Interviewer: What is the target, and where does the binder sit?

Designer: It is a molybdopterin-dependent oxidoreductase from Burkholderia, possibly a single domain of it. A helical minibinder of 66 residues lies across a site formed by loops, strands and a helix. All structures and binding changes here are computed predictions, not measurements.

Interviewer: The target sequence is: MKSAFVVMAMWSMAWCNSGYCYNLTISGDISNFTDPEAKEYVFTEADLMRLPVRTIRTSTAWTPVSLFEGVSVLDILKKVGGKGKYITAYTLDDYYGDIPISDFEKYGAILAYKMNGKYLSIENFGPFFIVYPRDTGGGELSGPLYSTRFIWQIYKIIVK

The starting binder is: MKKYKQKVIKVFVEILEVLGGDEDIVNYIFSTFEFIIKNVEDDELLKELLEILKKLLKILKEAKKQ

Each step is compared with the reference, the best design so far. How does p.Gln6Trp stack up?

Designer: Binder Gln6, in helix 1, rests against target Tyr95 and Trp152 and hydrogen-bonds to the Trp152 backbone. The variant is predicted to fall far behind, with no reliable pose. Tryptophan is probably too bulky here.

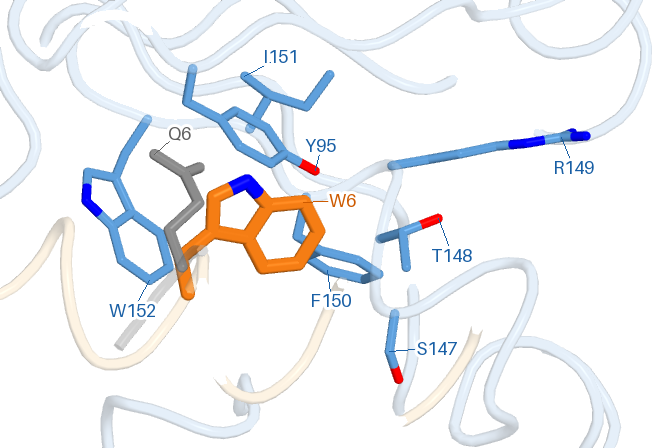
The p.Gln6Trp variant is overlaid on the earlier pose, with the old side chain gray, the new one orange and target residues, including Tyr95 and Trp152, blue. In every panel, a dashed line is a polar contact in that particular model; the text follows the consensus of the predictions, so the two can differ.

Interviewer: Is p.Lys38His expected to bind more tightly?

Designer: Binder Lys38, in helix 2, touches target Trp62. Predicted binding is essentially unchanged, so the reference stays. Histidine meets the same ring, apparently serving about as well.

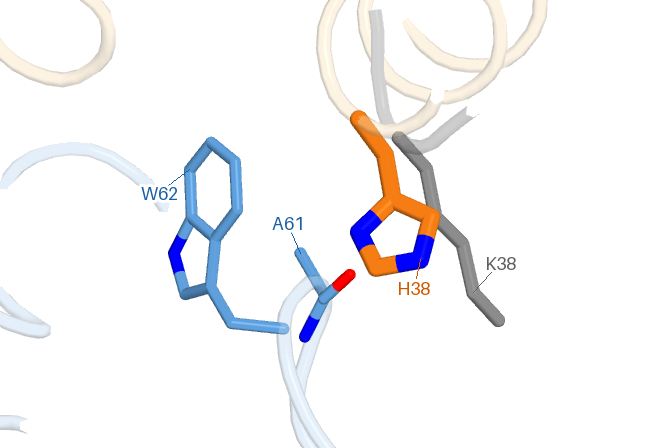
Mutation p.Lys38His is shown with target Ala61 and Trp62.

Interviewer: Does p.Glu34Asp hold on as well as the reference?

Designer: Binder Glu34, in helix 2, contacts Ala61 in a target loop. The predicted hold is far weaker, and no dependable pose emerges. Aspartate keeps the charge but is shorter, suggesting that reach matters.

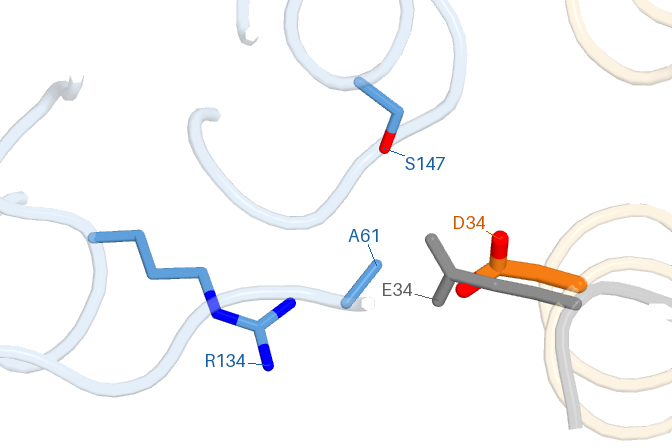
Mutation p.Glu34Asp is shown with target Ala61, Arg134 and Ser147.

Interviewer: Is p.Glu34Met with p.Val40Glu going to bind worse, or better?

Designer: Binder Glu34 touches target Ala61, while binder Val40, in a loop, has no lasting contact. Better, by prediction, and the pair enters the reference. Met34 lies against target Trp62, and Glu40 stays off the interface. A flexible, nonpolar chain plausibly suits that aromatic ring, though neither mutation is tested alone.

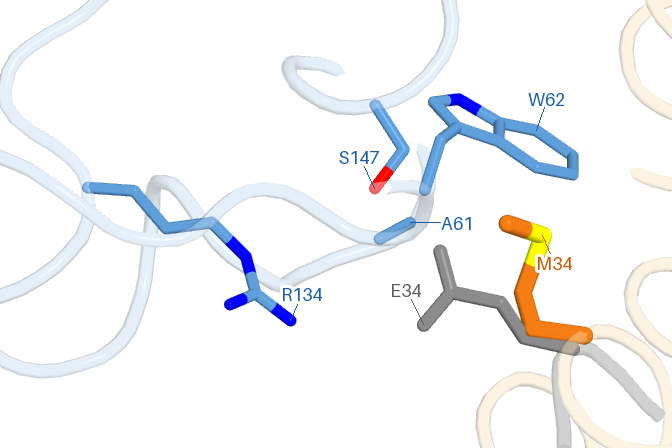
Mutation p.Glu34Met is shown with target Ala61, Trp62 and Ser147.

Interviewer: How do p.Val26Ile, p.Tyr28Lys, p.Lys38Pro and p.Lys61Arg compare as a group?

Designer: In binder helix 2, Val26 grazes target Pro144 and Lys38 touches target Trp62. Binder Tyr28 and Lys61, the latter in helix 3, make no stable contact. The variant is predicted to trail the reference. Pro38 touches target Ala61 and Trp62, but binder Met34 loses Trp62, while the other mutated positions behave as before. Proline may distort the helix, although the blame cannot be separated.

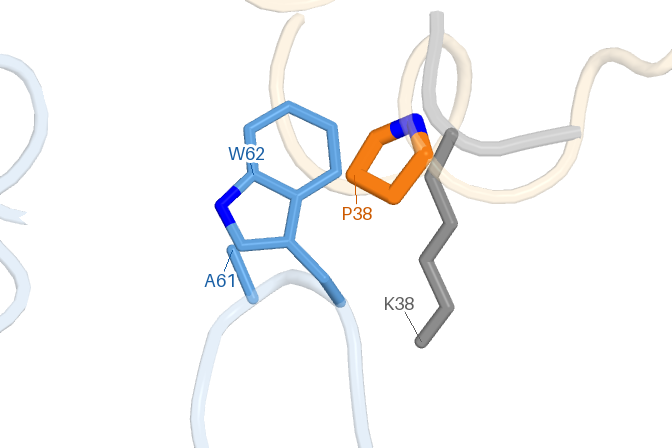
Mutation p.Lys38Pro is shown with target Ala61 and Trp62.

Interviewer: Does p.Lys5Leu with p.Phe30Met tighten predicted binding?

Designer: Binder Lys5, in helix 1, contacts target Trp62 and Trp152. Binder Phe30, in helix 2, covers target Gly143, Pro144 and Ser147. Modelled binding is much weaker, without a credible pose. Losing either set of contacts could be responsible.

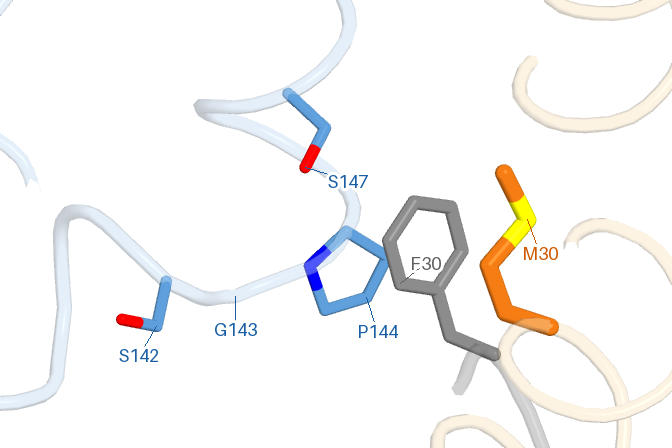
Mutation p.Phe30Met is shown with target Gly143, Pro144 and Ser147.

Interviewer: Does p.Phe30Glu hold on as well as the reference?

Designer: It replaces that same ring over target Gly143, Pro144 and Ser147. The computed hold is far poorer, and the binder cannot be placed reliably. Burying a charge against this uncharged patch is probably costly.

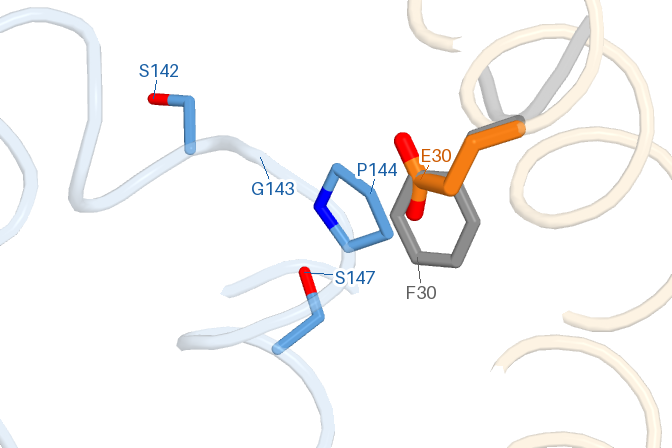
Mutation p.Phe30Glu is shown with target Gly143, Pro144 and Ser147.

Interviewer: Should we expect p.Gln6Met to bind worse, or better?

Designer: In this reference, binder Gln6 touches target Tyr95 and Trp152 and hydrogen-bonds to Asp93 and the Trp152 backbone. The prediction is worse. Met6 contacts target Trp62, Tyr95 and Trp152 without those bonds, and binder Lys7 loses target Asp94. Nonpolar contact apparently cannot replace the hydrogen bonding.

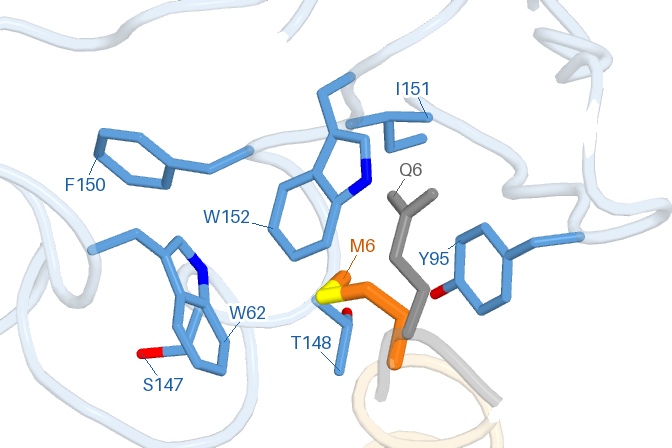
Mutation p.Gln6Met is shown with target Trp62, Tyr95 and Trp152.

Interviewer: Where does p.Phe30His stand against the reference?

Designer: Binder Phe30 still covers target Gly143, Pro144 and Ser147. The variant is predicted to come out ahead and becomes the reference. His30 keeps Gly143 and Pro144 and hydrogen-bonds to Ser147. Binder Met34 also gains target Ser147, and binder Ile37 gains target Trp62. Histidine likely preserves a flat face while offering the serine hydroxyl a polar partner.

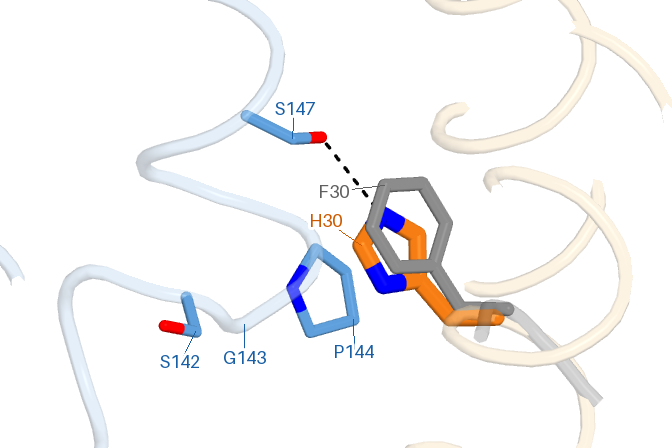
Mutation p.Phe30His is shown with target Gly143, Pro144 and Ser147.

Interviewer: Is p.Gln6Tyr predicted to bind more tightly?

Designer: Binder Gln6 bonds to target Asp93 and the Trp152 backbone, beside Tyr95. No, predicted binding is far weaker, with no trustworthy pose. Like tryptophan, tyrosine may be too large.

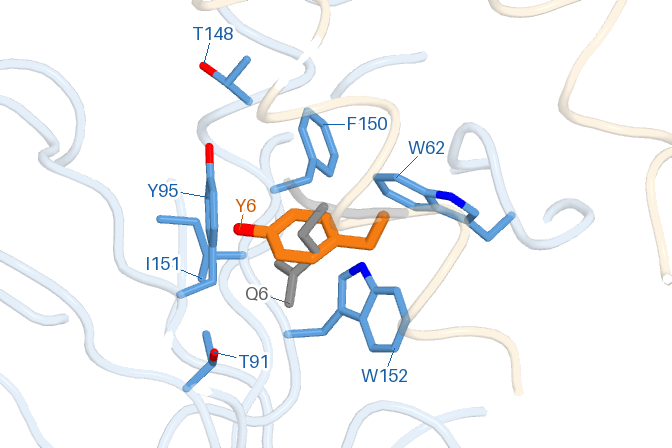
Mutation p.Gln6Tyr is shown with target Tyr95, Ile151 and Trp152.

Interviewer: Does p.His30Val keep the same hold?

Designer: Binder His30 lies on target Gly143 and Pro144 and bonds to Ser147. The expected hold is much weaker, and the pose is uncertain. Short, branched valine probably supplies neither the flat surface nor the polar partner.

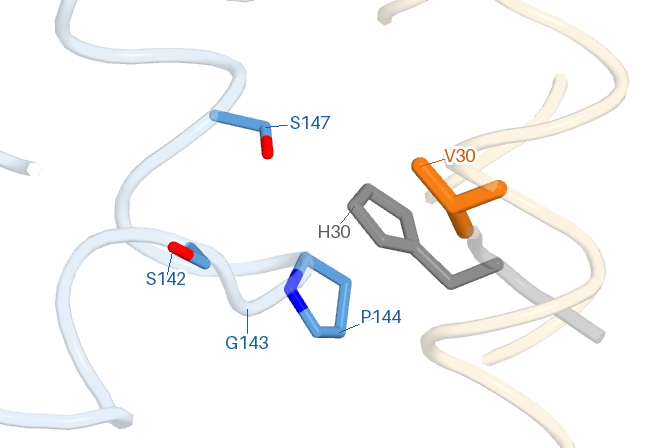
Mutation p.His30Val is shown with target Gly143, Pro144 and Ser147.

Interviewer: Is p.Gln6Asn going to bind worse, or better?

Designer: The amide of binder Gln6 reaches target Asp93 and the Trp152 backbone. Far worse, the prediction says. Asn6 still touches target Tyr95 and Trp152 but makes neither hydrogen bond. The same amide on a shorter chain seemingly cannot reach.

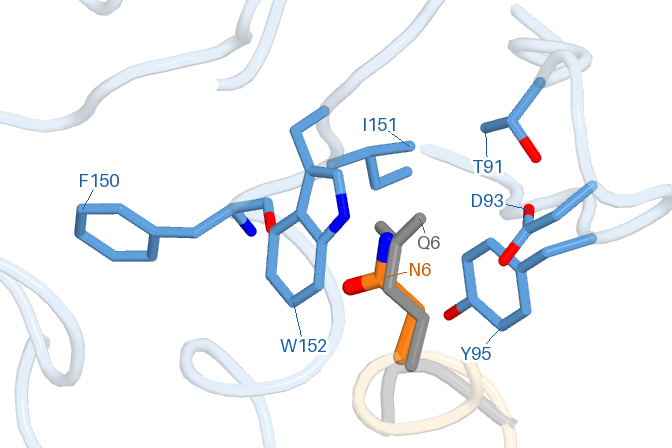
Mutation p.Gln6Asn is shown with target Asp93, Tyr95 and Trp152.

Interviewer: How does p.Lys10Ile stack up?

Designer: Binder Lys10, in helix 1, lies along target Tyr95 and hydrogen-bonds to the target's Tyr96 backbone. The variant falls behind in predicted binding. Ile10 touches target Thr148 instead, which presumably does not repay the loss of lysine's reach and polar tip.

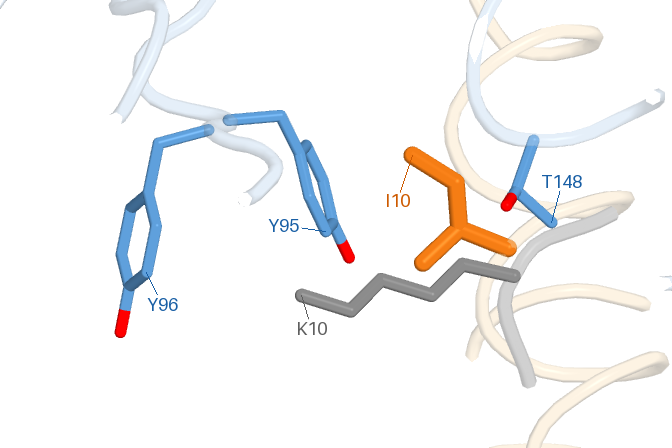
Mutation p.Lys10Ile is shown with target Tyr95, Tyr96 and Thr148.

Interviewer: Does p.Val13Leu give tighter modelled binding?

Designer: Binder Val13, in helix 1, sits against Pro144 and Thr148 of the target helix. No, modelled binding is far weaker, with no convincing pose. The fit may be too snug for a longer, differently branched chain.

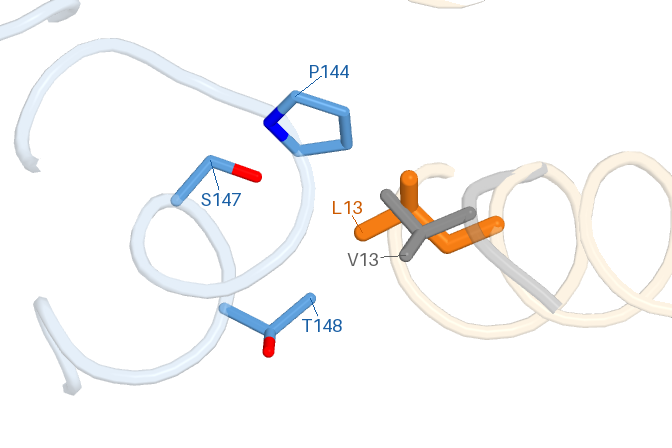
Mutation p.Val13Leu is shown with target Pro144, Ser147 and Thr148.

Interviewer: Does p.Gln6His hold on as well as the reference?

Designer: Binder Gln6 touches target Tyr95 and Trp152, bonding to Asp93 and the Trp152 backbone. Yes, and even better by prediction, so this becomes the reference. His6 keeps both bonds and nestles among target Thr91, Asp93, Tyr95, Ile151 and Trp152, although binder Lys7 loses target Asp94. A compact polar ring seems to fill the space more fully while preserving the bonding.

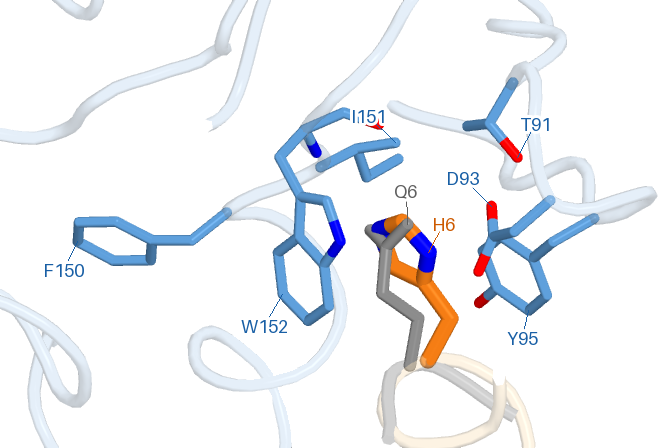
Mutation p.Gln6His is shown with target Thr91, Asp93, Tyr95, Ile151 and Trp152.

Interviewer: Will p.Ile9Val, p.Tyr28Glu, p.Thr32Lys and p.Glu41Gln together bind worse, or better?

Designer: Binder Ile9, in helix 1, touches target Trp62. Binder Tyr28 and Thr32 in helix 2, and Glu41 in a loop, have no regular contact. Predicted binding is better, and all four are carried forward. Val9 still touches Trp62 and the others remain off the interface, so the contacts do not explain the gain or single out a mutation.

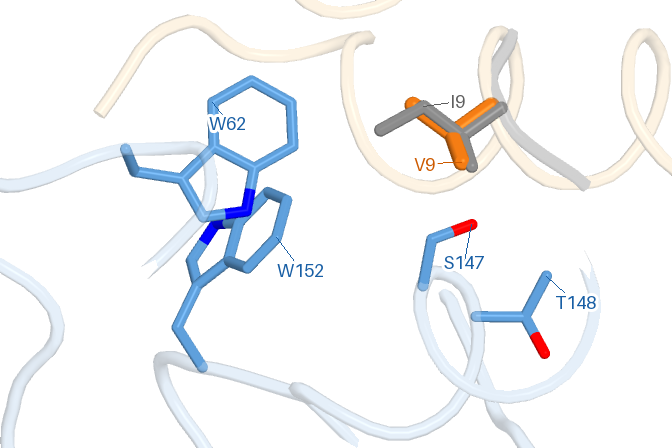
Mutation p.Ile9Val is shown with target Trp62, Thr148 and Trp152.

Interviewer: How does p.His6Val with p.Val13Leu compare?

Designer: Binder His6 bonds to target Asp93 and Trp152, and binder Val13 meets target Pro144 and Thr148. The pair is predicted to land far behind, with no settled pose. Leucine alone already does that, and valine's inability to form histidine's bonds may add to the harm.

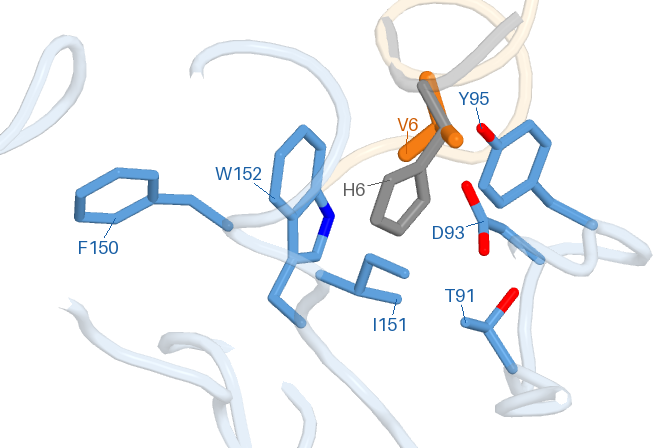
Mutation p.His6Val is overlaid on the earlier pose with target Asp93, Tyr95 and Trp152.

Interviewer: Is p.His30Trp expected to bind more tightly?

Designer: Binder His30 covers target Gly143 and Pro144 and bonds to Ser147. No, computed binding is far weaker. Trp30 touches those residues but trades the Ser147 bond for one to the target's Ser142 backbone, and binder Lys7 loses a salt bridge that it makes with target Asp94 in the current reference. The larger ring may shift the whole binder.

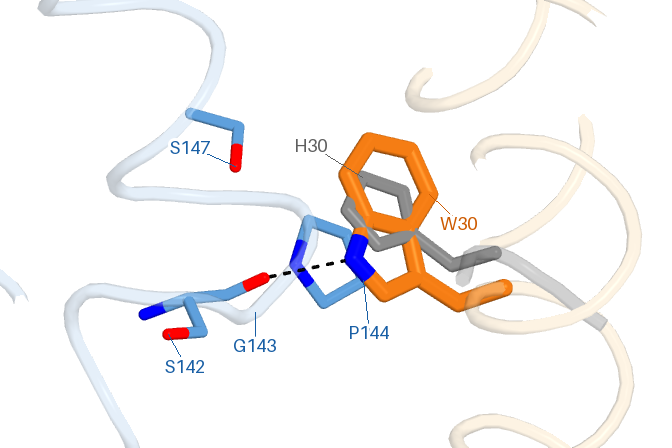
Mutation p.His30Trp is shown with target Ser142, Gly143, Pro144 and Ser147.

Interviewer: Does p.Ile29Val with p.Asn39Lys keep the same hold?

Designer: Both positions are in binder helix 2, with no persistent target contact. Yes, the predicted hold is about the same, and the reference stays. Neither new residue engages the target, which probably explains it.

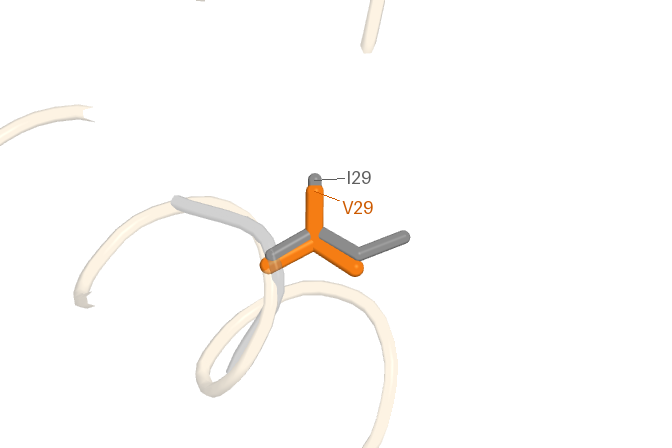
Mutation p.Ile29Val is shown with no target residue near enough to draw.

Interviewer: Which design is best overall?

Designer: The one carrying p.Gln6His, p.Ile9Val, p.Tyr28Glu, p.Phe30His, p.Thr32Lys, p.Glu34Met, p.Val40Glu and p.Glu41Gln. It is predicted to bind far better than the start, with a confidently modelled interface.

Its sequence is: MKKYKHKVVKVFVEILEVLGGDEDIVNEIHSKFMFIIKNEQDDELLKELLEILKKLLKILKEAKKQ

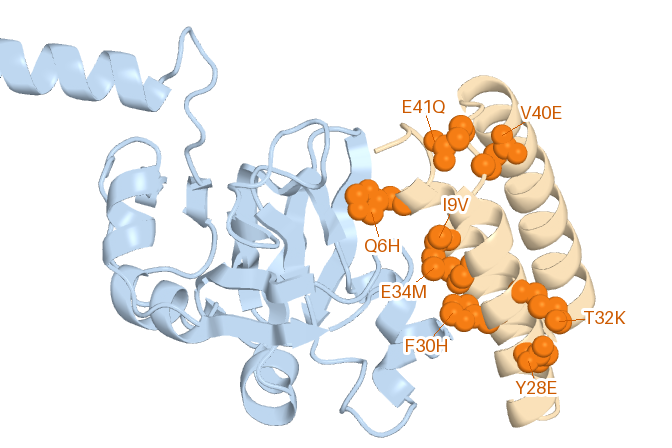
The whole final complex shows the target in pale blue and the binder in pale orange, with side chains that differ from the start as orange spheres.

Interviewer: What does this target want from a binder?

Designer: The predictions favor compact rings that can hydrogen-bond at binder positions 6 and 30. His6 pairs with target Asp93 and the Trp152 backbone, while His30 covers target Gly143 and Pro144 and bonds to Ser147. They also favor small Val13 against the target helix and long Lys10 along target Tyr95.

Around target Trp62, the best model gathers nonpolar surface from binder Met1, Val9, Met34 and Ile37 and the chains of Lys5 and Lys38, though histidine serves equally at 38. Binder Lys7 adds a salt bridge to target Asp94.

The predictions argue against large aromatics, methionine or asparagine at binder position 6, and against glutamate, valine or tryptophan at 30. They also disfavor isoleucine at 10, leucine at 13, aspartate at 34 and, less certainly, proline at 38. At this site, even a change of one carbon can carry a large predicted cost.